The binder covered a surface of a bacterial IrrE N-terminal-like domain-containing protein made up of the first helix, an exposed strand edge, and the neighbouring strands and loops. This surface offered backbone groups for strand pairing, hydrophobic patches and several charged side chains.

Target sequence: MRETLRALLAHAAGLGVSVHVAHVAPPDRGFYDHEHRRVVYDFDLPPIERDCVLAHELGHAFHGHVGRGNQAAEDEANAYAAALLVDPARYARLEQIGLNPDEIAEELGVSEKLLCVFVETQVTRIRGAAYSTSRMGQGQFRHAAWWAV

Starting binder, a 94-residue minibinder: MKDLKEPAIRITLRPEDLSIAIFKYGDKLIFIAKLFNLYYVEKAKDKDELLDLVKEFVNNLGLDPDDLEVSDAEDEPDFEIDEDFLFTIEEFLR

Predicted complex (target, then binder):
Amino acid sequence: MRETLRALLAHAAGLGVSVHVAHVAPPDRGFYDHEHRRVVYDFDLPPIERDCVLAHELGHAFHGHVGRGNQAAEDEANAYAAALLVDPARYARLEQIGLNPDEIAEELGVSEKLLCVFVETQVTRIRGAAYSTSRMGQGQFRHAAWWAV
Amino acid sequence: MKDLKEPAIRITLRPEDLSIAIFKYGDKLIFIAKLFNLYYVEKAKDKDELLDLVKEFVNNLGLDPDDLEVSDAEDEPDFEIDEDFLFTIEEFLR
Repeated sequence: MRETLRALLAHAAGLGVSVHVAHVAPPDRGFYDHEHRRVVYDFDLPPIERDCVLAHELGHAFHGHVGRGNQAAEDEANAYAAALLVDPARYARLEQIGLNPDEIAEELGVSEKLLCVFVETQVTRIRGAAYSTSRMGQGQFRHAAWWAV
Repeated sequence: MKDLKEPAIRITLRPEDLSIAIFKYGDKLIFIAKLFNLYYVEKAKDKDELLDLVKEFVNNLGLDPDDLEVSDAEDEPDFEIDEDFLFTIEEFLR
């Protein structure tokens, strides 16, 4: 079994959530049922897309979202999925060696969309925190370790 | 669930803890696969299709279908049907 999927299943168990594979009618690719505390993903999803969908639905589970059509809930689920799937240290190393976003997403095994969410929610926050320091000897990523929690 | 359960074959996957329960439903087979907290239910017309579906499922998880061991079963399934299985079966049958 792929290590990412194994980690996602373990994460779901820690949330008290079961994971189900089914044939999900378009346009949905997965969903979270809060009443039964279960996540469903579509059988036909390719592995990378499956992992991203599963992580997104676990974001709904973590936040306790109910219902559909709430953009704030979707934004929270996407931010959760990005934090779950993208290791900041790996991202930073791949960026340092000059990979473009498409190459970084491929190397990390995530969608470009989710990588963009990671950058918007995690990297921008770090740079914002670094603005309060002097330029000489004060790193813009002094607070990168706070992602580890 | 009364006419469900007619063990026909045993399917195992080393070293993973894959559990498969097979039930007769009318003239078809229904199987439920569990790997840790992951559940999958599907209908099959016969044992050959059931095996093909299990192989496809295993392959989609990134496991090797060639590691599946198939034998004739003479006894009951390896695991107890729990609340999640019952719910999954009820949803599938609706």

All structures and binding outcomes here were computed, and none was checked by experiment. At the start, the binder's fourth strand paired with target V19 and V21, its first helix lay near target F43 and R50, and its second helix faced target H20, H36 and R38. Each candidate added substitutions to the incumbent, the best design up to that point, and was compared with it.

## Candidate 1: Y40A

Y40A was predicted to improve binding. On the binder's fourth strand, the tyrosine had rested against target V21 and F43, while alanine reached only V21. Binder F31 and E42 now met F43, and binder V41 gained a backbone hydrogen bond with target V21, although binder L38 and E56 lost contact with target V19 and F43, respectively. Removing the bulky ring probably let the strands pair further. This candidate became the incumbent.

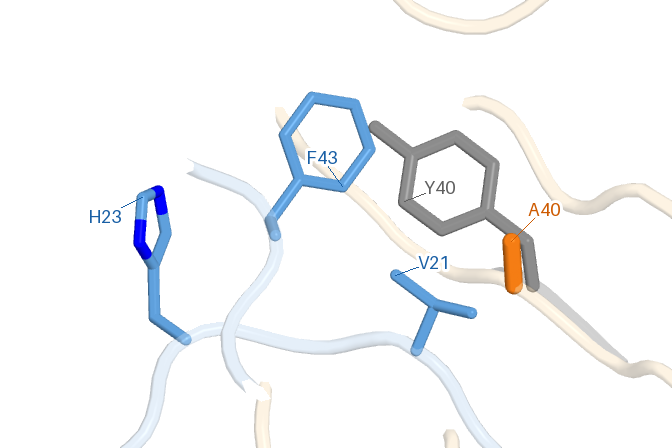
Y40A beside target V21, H23 and F43, with the old side chain gray, the new one orange and target residues blue. Dashes in these pictures mark polar contacts in a single prediction; the text counts only contacts that most of the models share.

## Candidate 2: F31I/E42D

With F31I/E42D, the binder was less likely to bind, by the model, and the pair was dropped. Binder F31, on the third strand, had touched target F43, whereas isoleucine made no lasting contact. At binder position 42, the shorter aspartate kept the hydrogen bond to target H23 and the packing against H23 and F43. The lost aromatic contact was the likelier cause, though neither substitution was tried alone.

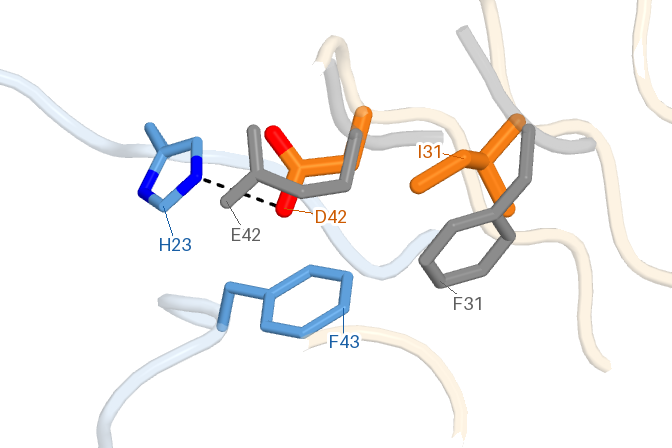
E42D and F31I with target H23 and F43.

## Candidate 3: L53S/N60K

The model rated L53S/N60K more likely to bind. Both positions lay in the binder's first helix, where residue 53 only grazed target F43 before and after. N60 had hydrogen-bonded to target R50 and the backbone of L45. Lysine instead bonded to the backbone of target F43 and D44 and lay against P47, while its own backbone kept the bonds to target R2 and R50. Binder D84 also gained contact with target H36.

A long side chain ending in an amine suits a loop with exposed carbonyls, which may explain the gain, but the serine's share was not separated. Both substitutions joined Y40A in the incumbent.

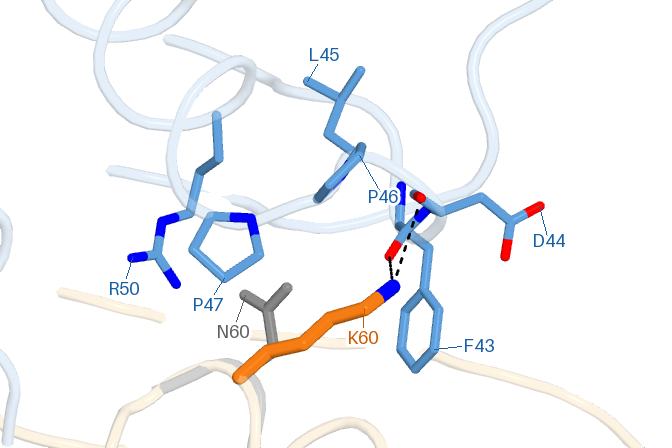
N60K beside target F43, D44, L45, P46, P47 and R50.

## Candidate 4: Y39F

Y39F left predicted binding about the same and was not adopted. Phenylalanine preserved this strand residue's backbone hydrogen bonds with target V19 and V21 and its contact with H20, losing the one with S18. The hydroxyl therefore seemed dispensable. Binder K60's backbone bond to target R2 also disappeared, at no evident cost.

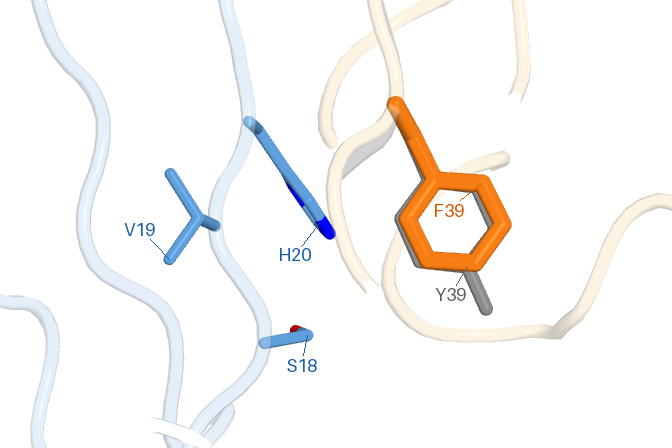
Y39F with target S18, V19 and H20.

## Candidate 5: I9K

I9K was predicted to impair binding and was discarded. Neither residue at this position in the binder's first strand engaged the target. Elsewhere, binder K60, D84 and F85 lost contact with target P47, H36 and H20, respectively, while binder E16 gained a salt bridge with target R6 and D84 moved against H20. A charge replacing a hydrophobic side chain may have disturbed the binder's fold, but the contacts gave no direct explanation.

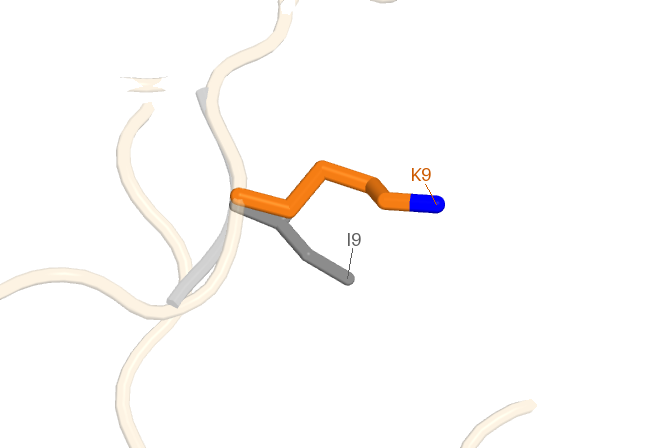
I9K, with no target residue close enough to be drawn.

## Candidate 6: L35I/E91F

L35I/E91F made binding less likely, by the model, so the incumbent stood. Residue 35, on the binder's third strand, touched target M1 as either leucine or isoleucine. In the second helix, E91 had formed a salt bridge with target R38, which phenylalanine traded for contact with target F31. The new aromatic contact perhaps failed to repay the lost charge pair, although L35I could also have contributed.

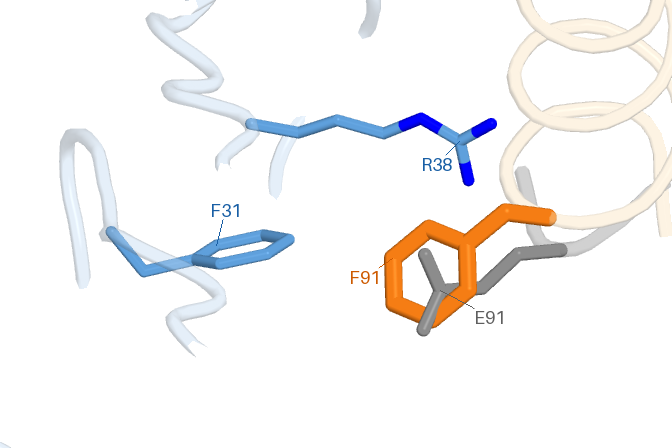
E91F near target F31 and R38.

## Candidate 7: I30V

Predicted binding was essentially unchanged by I30V, which was not kept. This third-strand residue of the binder had no persistent target contact in either form, and valine retained the branched, hydrophobic character that suits a strand. A salt bridge appeared between binder E16 and target R6 without any clear benefit.

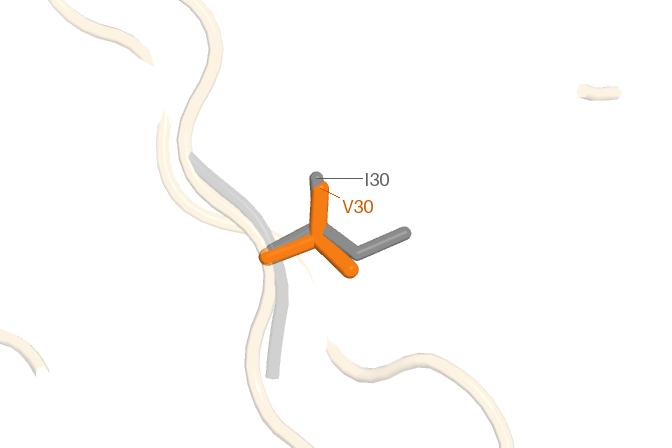
I30V, with no target residue near enough to show.

## Candidate 8: F36M/E56K

The pair F36M/E56K was predicted to impair binding and was set aside. From a binder loop, F36 had covered L9 and A13 on the target's first helix, whereas methionine held only L9. Binder E56 had sat near the like-charged target D44, so lysine might have seemed a better partner, yet it formed no stable contact. Thinner coverage of the helix plausibly outweighed any relief from repulsion, but the two effects were not separated.

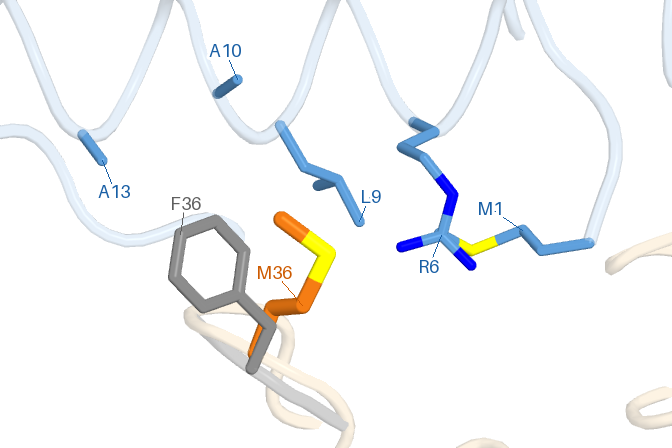
F36M with target M1, R6, L9, A10 and A13.

## Candidate 9: V41A/T88L

By the model, V41A/T88L was less likely to bind, and it went no further. Alanine kept binder residue 41's backbone hydrogen bond with target V21. In the binder's second helix, T88 had hydrogen-bonded to target H20 and R38, while leucine could only lean against H20. Binder D84 picked up polar contacts with both residues, yet the design was not rescued. Losing the threonine hydroxyl was a plausible cause, as was alanine's weaker preference for strands.

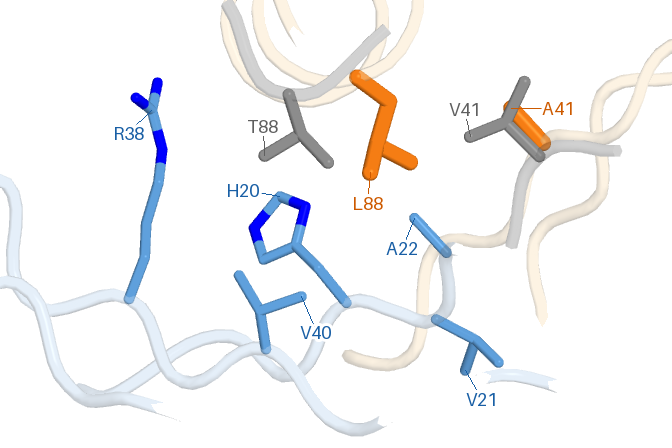
T88L and V41A with target H20, V21, A22, R38 and V40.

## Candidate 10: E91Q

E91Q was predicted to impair binding and was rejected. Glutamine has nearly glutamate's shape but no charge, and it gave up the salt bridge with target R38, merely brushing target F31. Binder E83 and D84 formed salt bridges with R38 instead. As a lone substitution, this suggested that the charge mattered at position 91 specifically, and that acids earlier in the helix could not replace it.

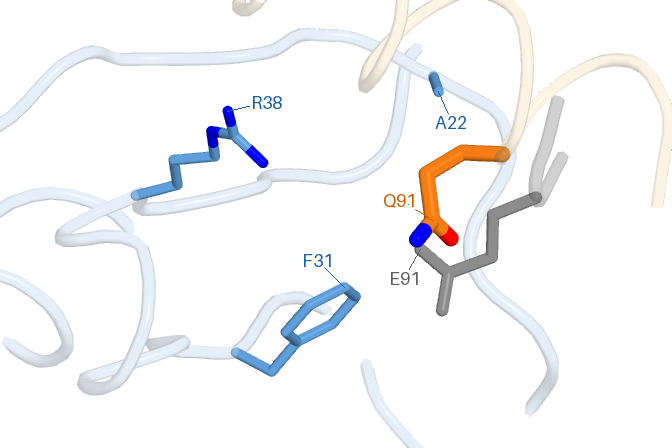
E91Q with target A22, F31 and R38.

## Candidate 11: K60F/L61I

For K60F/L61I, the model predicted a large impairment of binding, and the incumbent remained. Phenylalanine gave up the lysine's hydrogen bonds to target F43, D44 and R50 and its contact with P47, settling against target V21, Y41, D42, F43 and R50. Isoleucine touched target L5 but lacked L61's backbone bond with R2.

The damage spread: binder F31 left target F43, and binder A40 and V41 lost their hold on target V21, even as binder E56 and F57 moved onto F43 and V21, respectively. The ring may have wedged the paired strands apart, although a β-branched isoleucine could also have strained the helix.

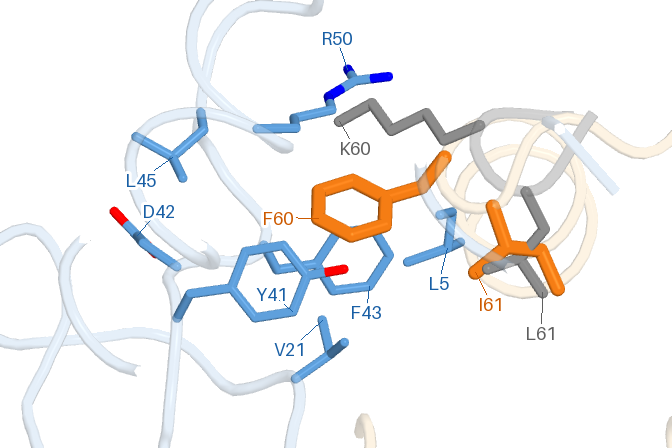
K60F and L61I with target L5, V21, Y41, D42, F43, L45 and R50.

## Candidate 12: D84S/T88Q

Binding became less likely, by the model, with D84S/T88Q, which was not retained. In the binder's second helix, serine exchanged D84's contact with target H36 for a hydrogen bond to H20. Glutamine still touched H20 but lost T88's hydrogen bonds to H20 and R38. As with leucine, this hinted that threonine's short reach placed its hydroxyl well, though both replacements came with another substitution.

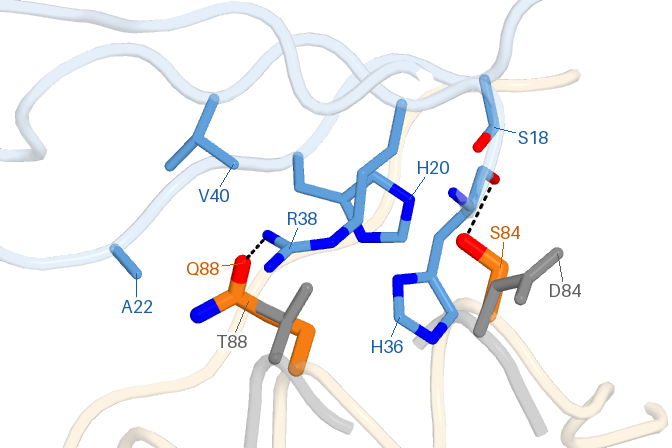
T88Q and D84S with target S18, H20, A22, H36, R38 and V40.

## Candidate 13: D84N

D84N made no appreciable difference to predicted binding, so aspartate stayed. Where D84 had rested against target H36, asparagine hydrogen-bonded to that residue's backbone. The negative charge appeared unnecessary at this binder position.

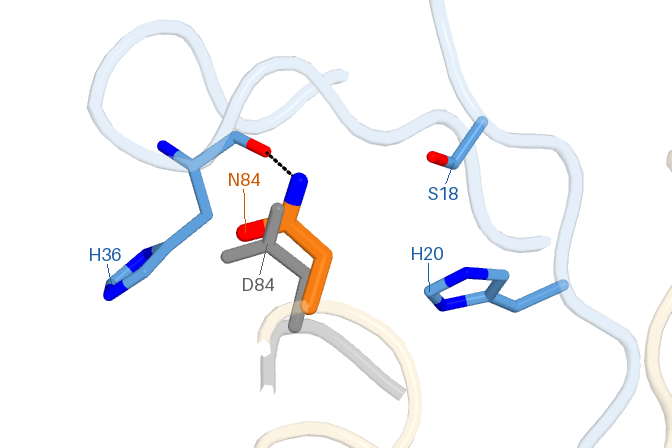
D84N with target S18, H20 and H36.

## Candidate 14: E91A

The model predicted that E91A would impair binding, and it was dropped. Alanine lost the salt bridge with target R38 and made no lasting contact of its own. Binder D84 again took up R38, while binder D84 and F87 slipped off target H36 and binder F85 off H20. Together with E91Q, this suggested that the glutamate helped hold the second helix in position.

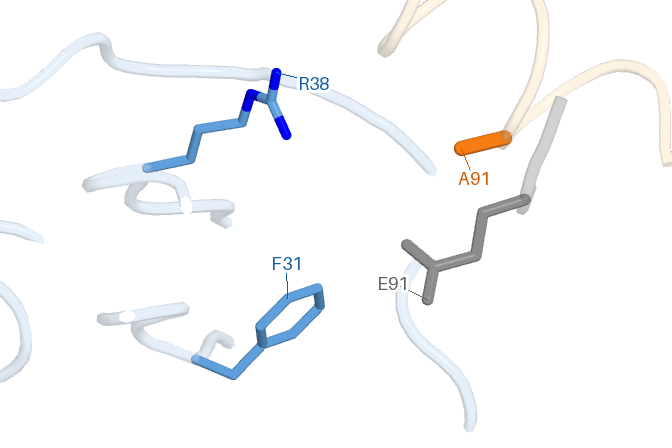
E91A near target F31 and R38.

## Candidate 15: F87S

With F87S, the binder was about as likely to bind as before, by the model, and the incumbent was kept. The phenylalanine, in the second helix, had lain against target H36 and R38, and serine retained only H36. Despite its size, the ring seemed to add little on this polar patch.

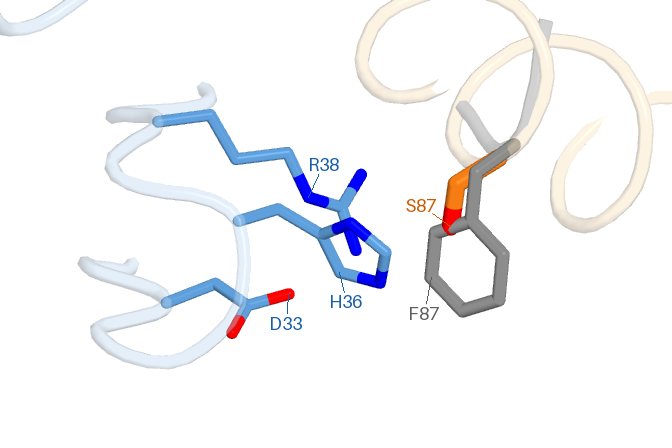
F87S with target D33, H36 and R38.

## Candidate 16: D84G

D84G neither clearly improved nor impaired predicted binding and was not carried forward. Without a side chain, binder residue 84 only skimmed target H20, H36 and R38. The aspartate's contact with H36 thus looked expendable, making T88Q the likelier source of the decline in candidate 12.

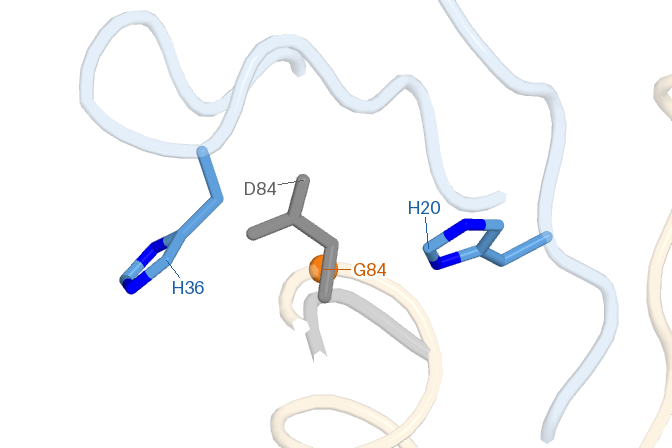
D84G with target H20 and H36.

## Candidate 17: N37H/L38I

N37H/L38I was predicted to impair binding and was rejected. Just before the binder's fourth strand, N37 had hydrogen-bonded to the backbone of target L9, V17 and V19, whereas histidine only grazed V19. L38 had nestled among target L9, V21 and Y41, and isoleucine kept only L9. Binder F36 also shifted from target L9 and A13 to M1. Both substitutions removed contacts, so the decline could not be assigned to either alone.

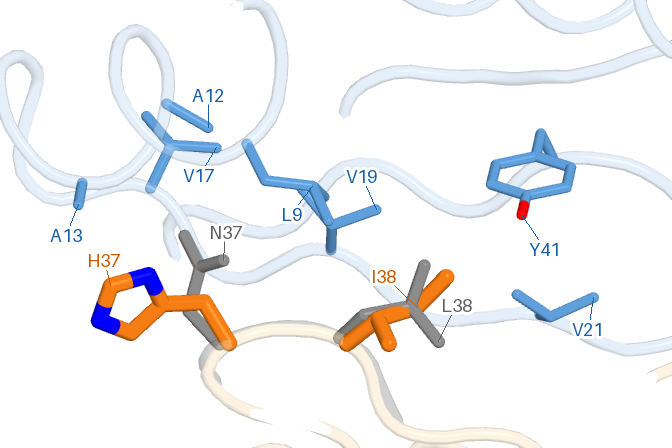
L38I and N37H with target L9, A12, A13, V17, V19, V21 and Y41.

## The resulting design and the target's preferences

The best design overall was candidate 3, carrying Y40A/L53S/N60K. Its modelled interface was confident, and it was predicted to be far more likely to bind than the starting design.

Final binder: MKDLKEPAIRITLRPEDLSIAIFKYGDKLIFIAKLFNLYAVEKAKDKDELLDSVKEFVNKLGLDPDDLEVSDAEDEPDFEIDEDFLFTIEEFLR

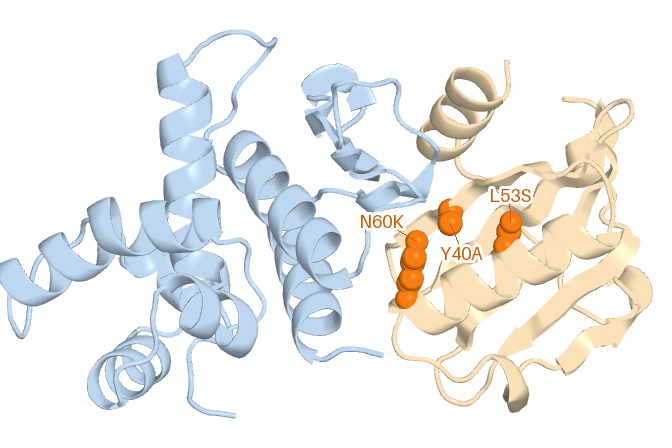
The whole final complex, with the target pale blue, the binder pale orange and side chains that differ from the start as orange spheres.

The predictions favored a binder strand paired with target V19 and V21, with an aromatic ring at binder position 39 against target H20 and a small side chain at 40. They also favored glutamate at binder 91, opposite target R38. Evidence from paired substitutions, and therefore less certain, supported binder F31 against target F43, F36 and L38 on the hydrophobic patch around target L9, N37 bonding to the target backbone, K60 reaching the backbone of target F43 and D44, and T88 between target H20 and R38.

Binder positions 84 and 87 tolerated much smaller side chains. The changes to avoid, by the model, were restoring tyrosine at binder 40, removing the charge at 91, placing lysine at 9 and, above all, combining phenylalanine at 60 with isoleucine at 61.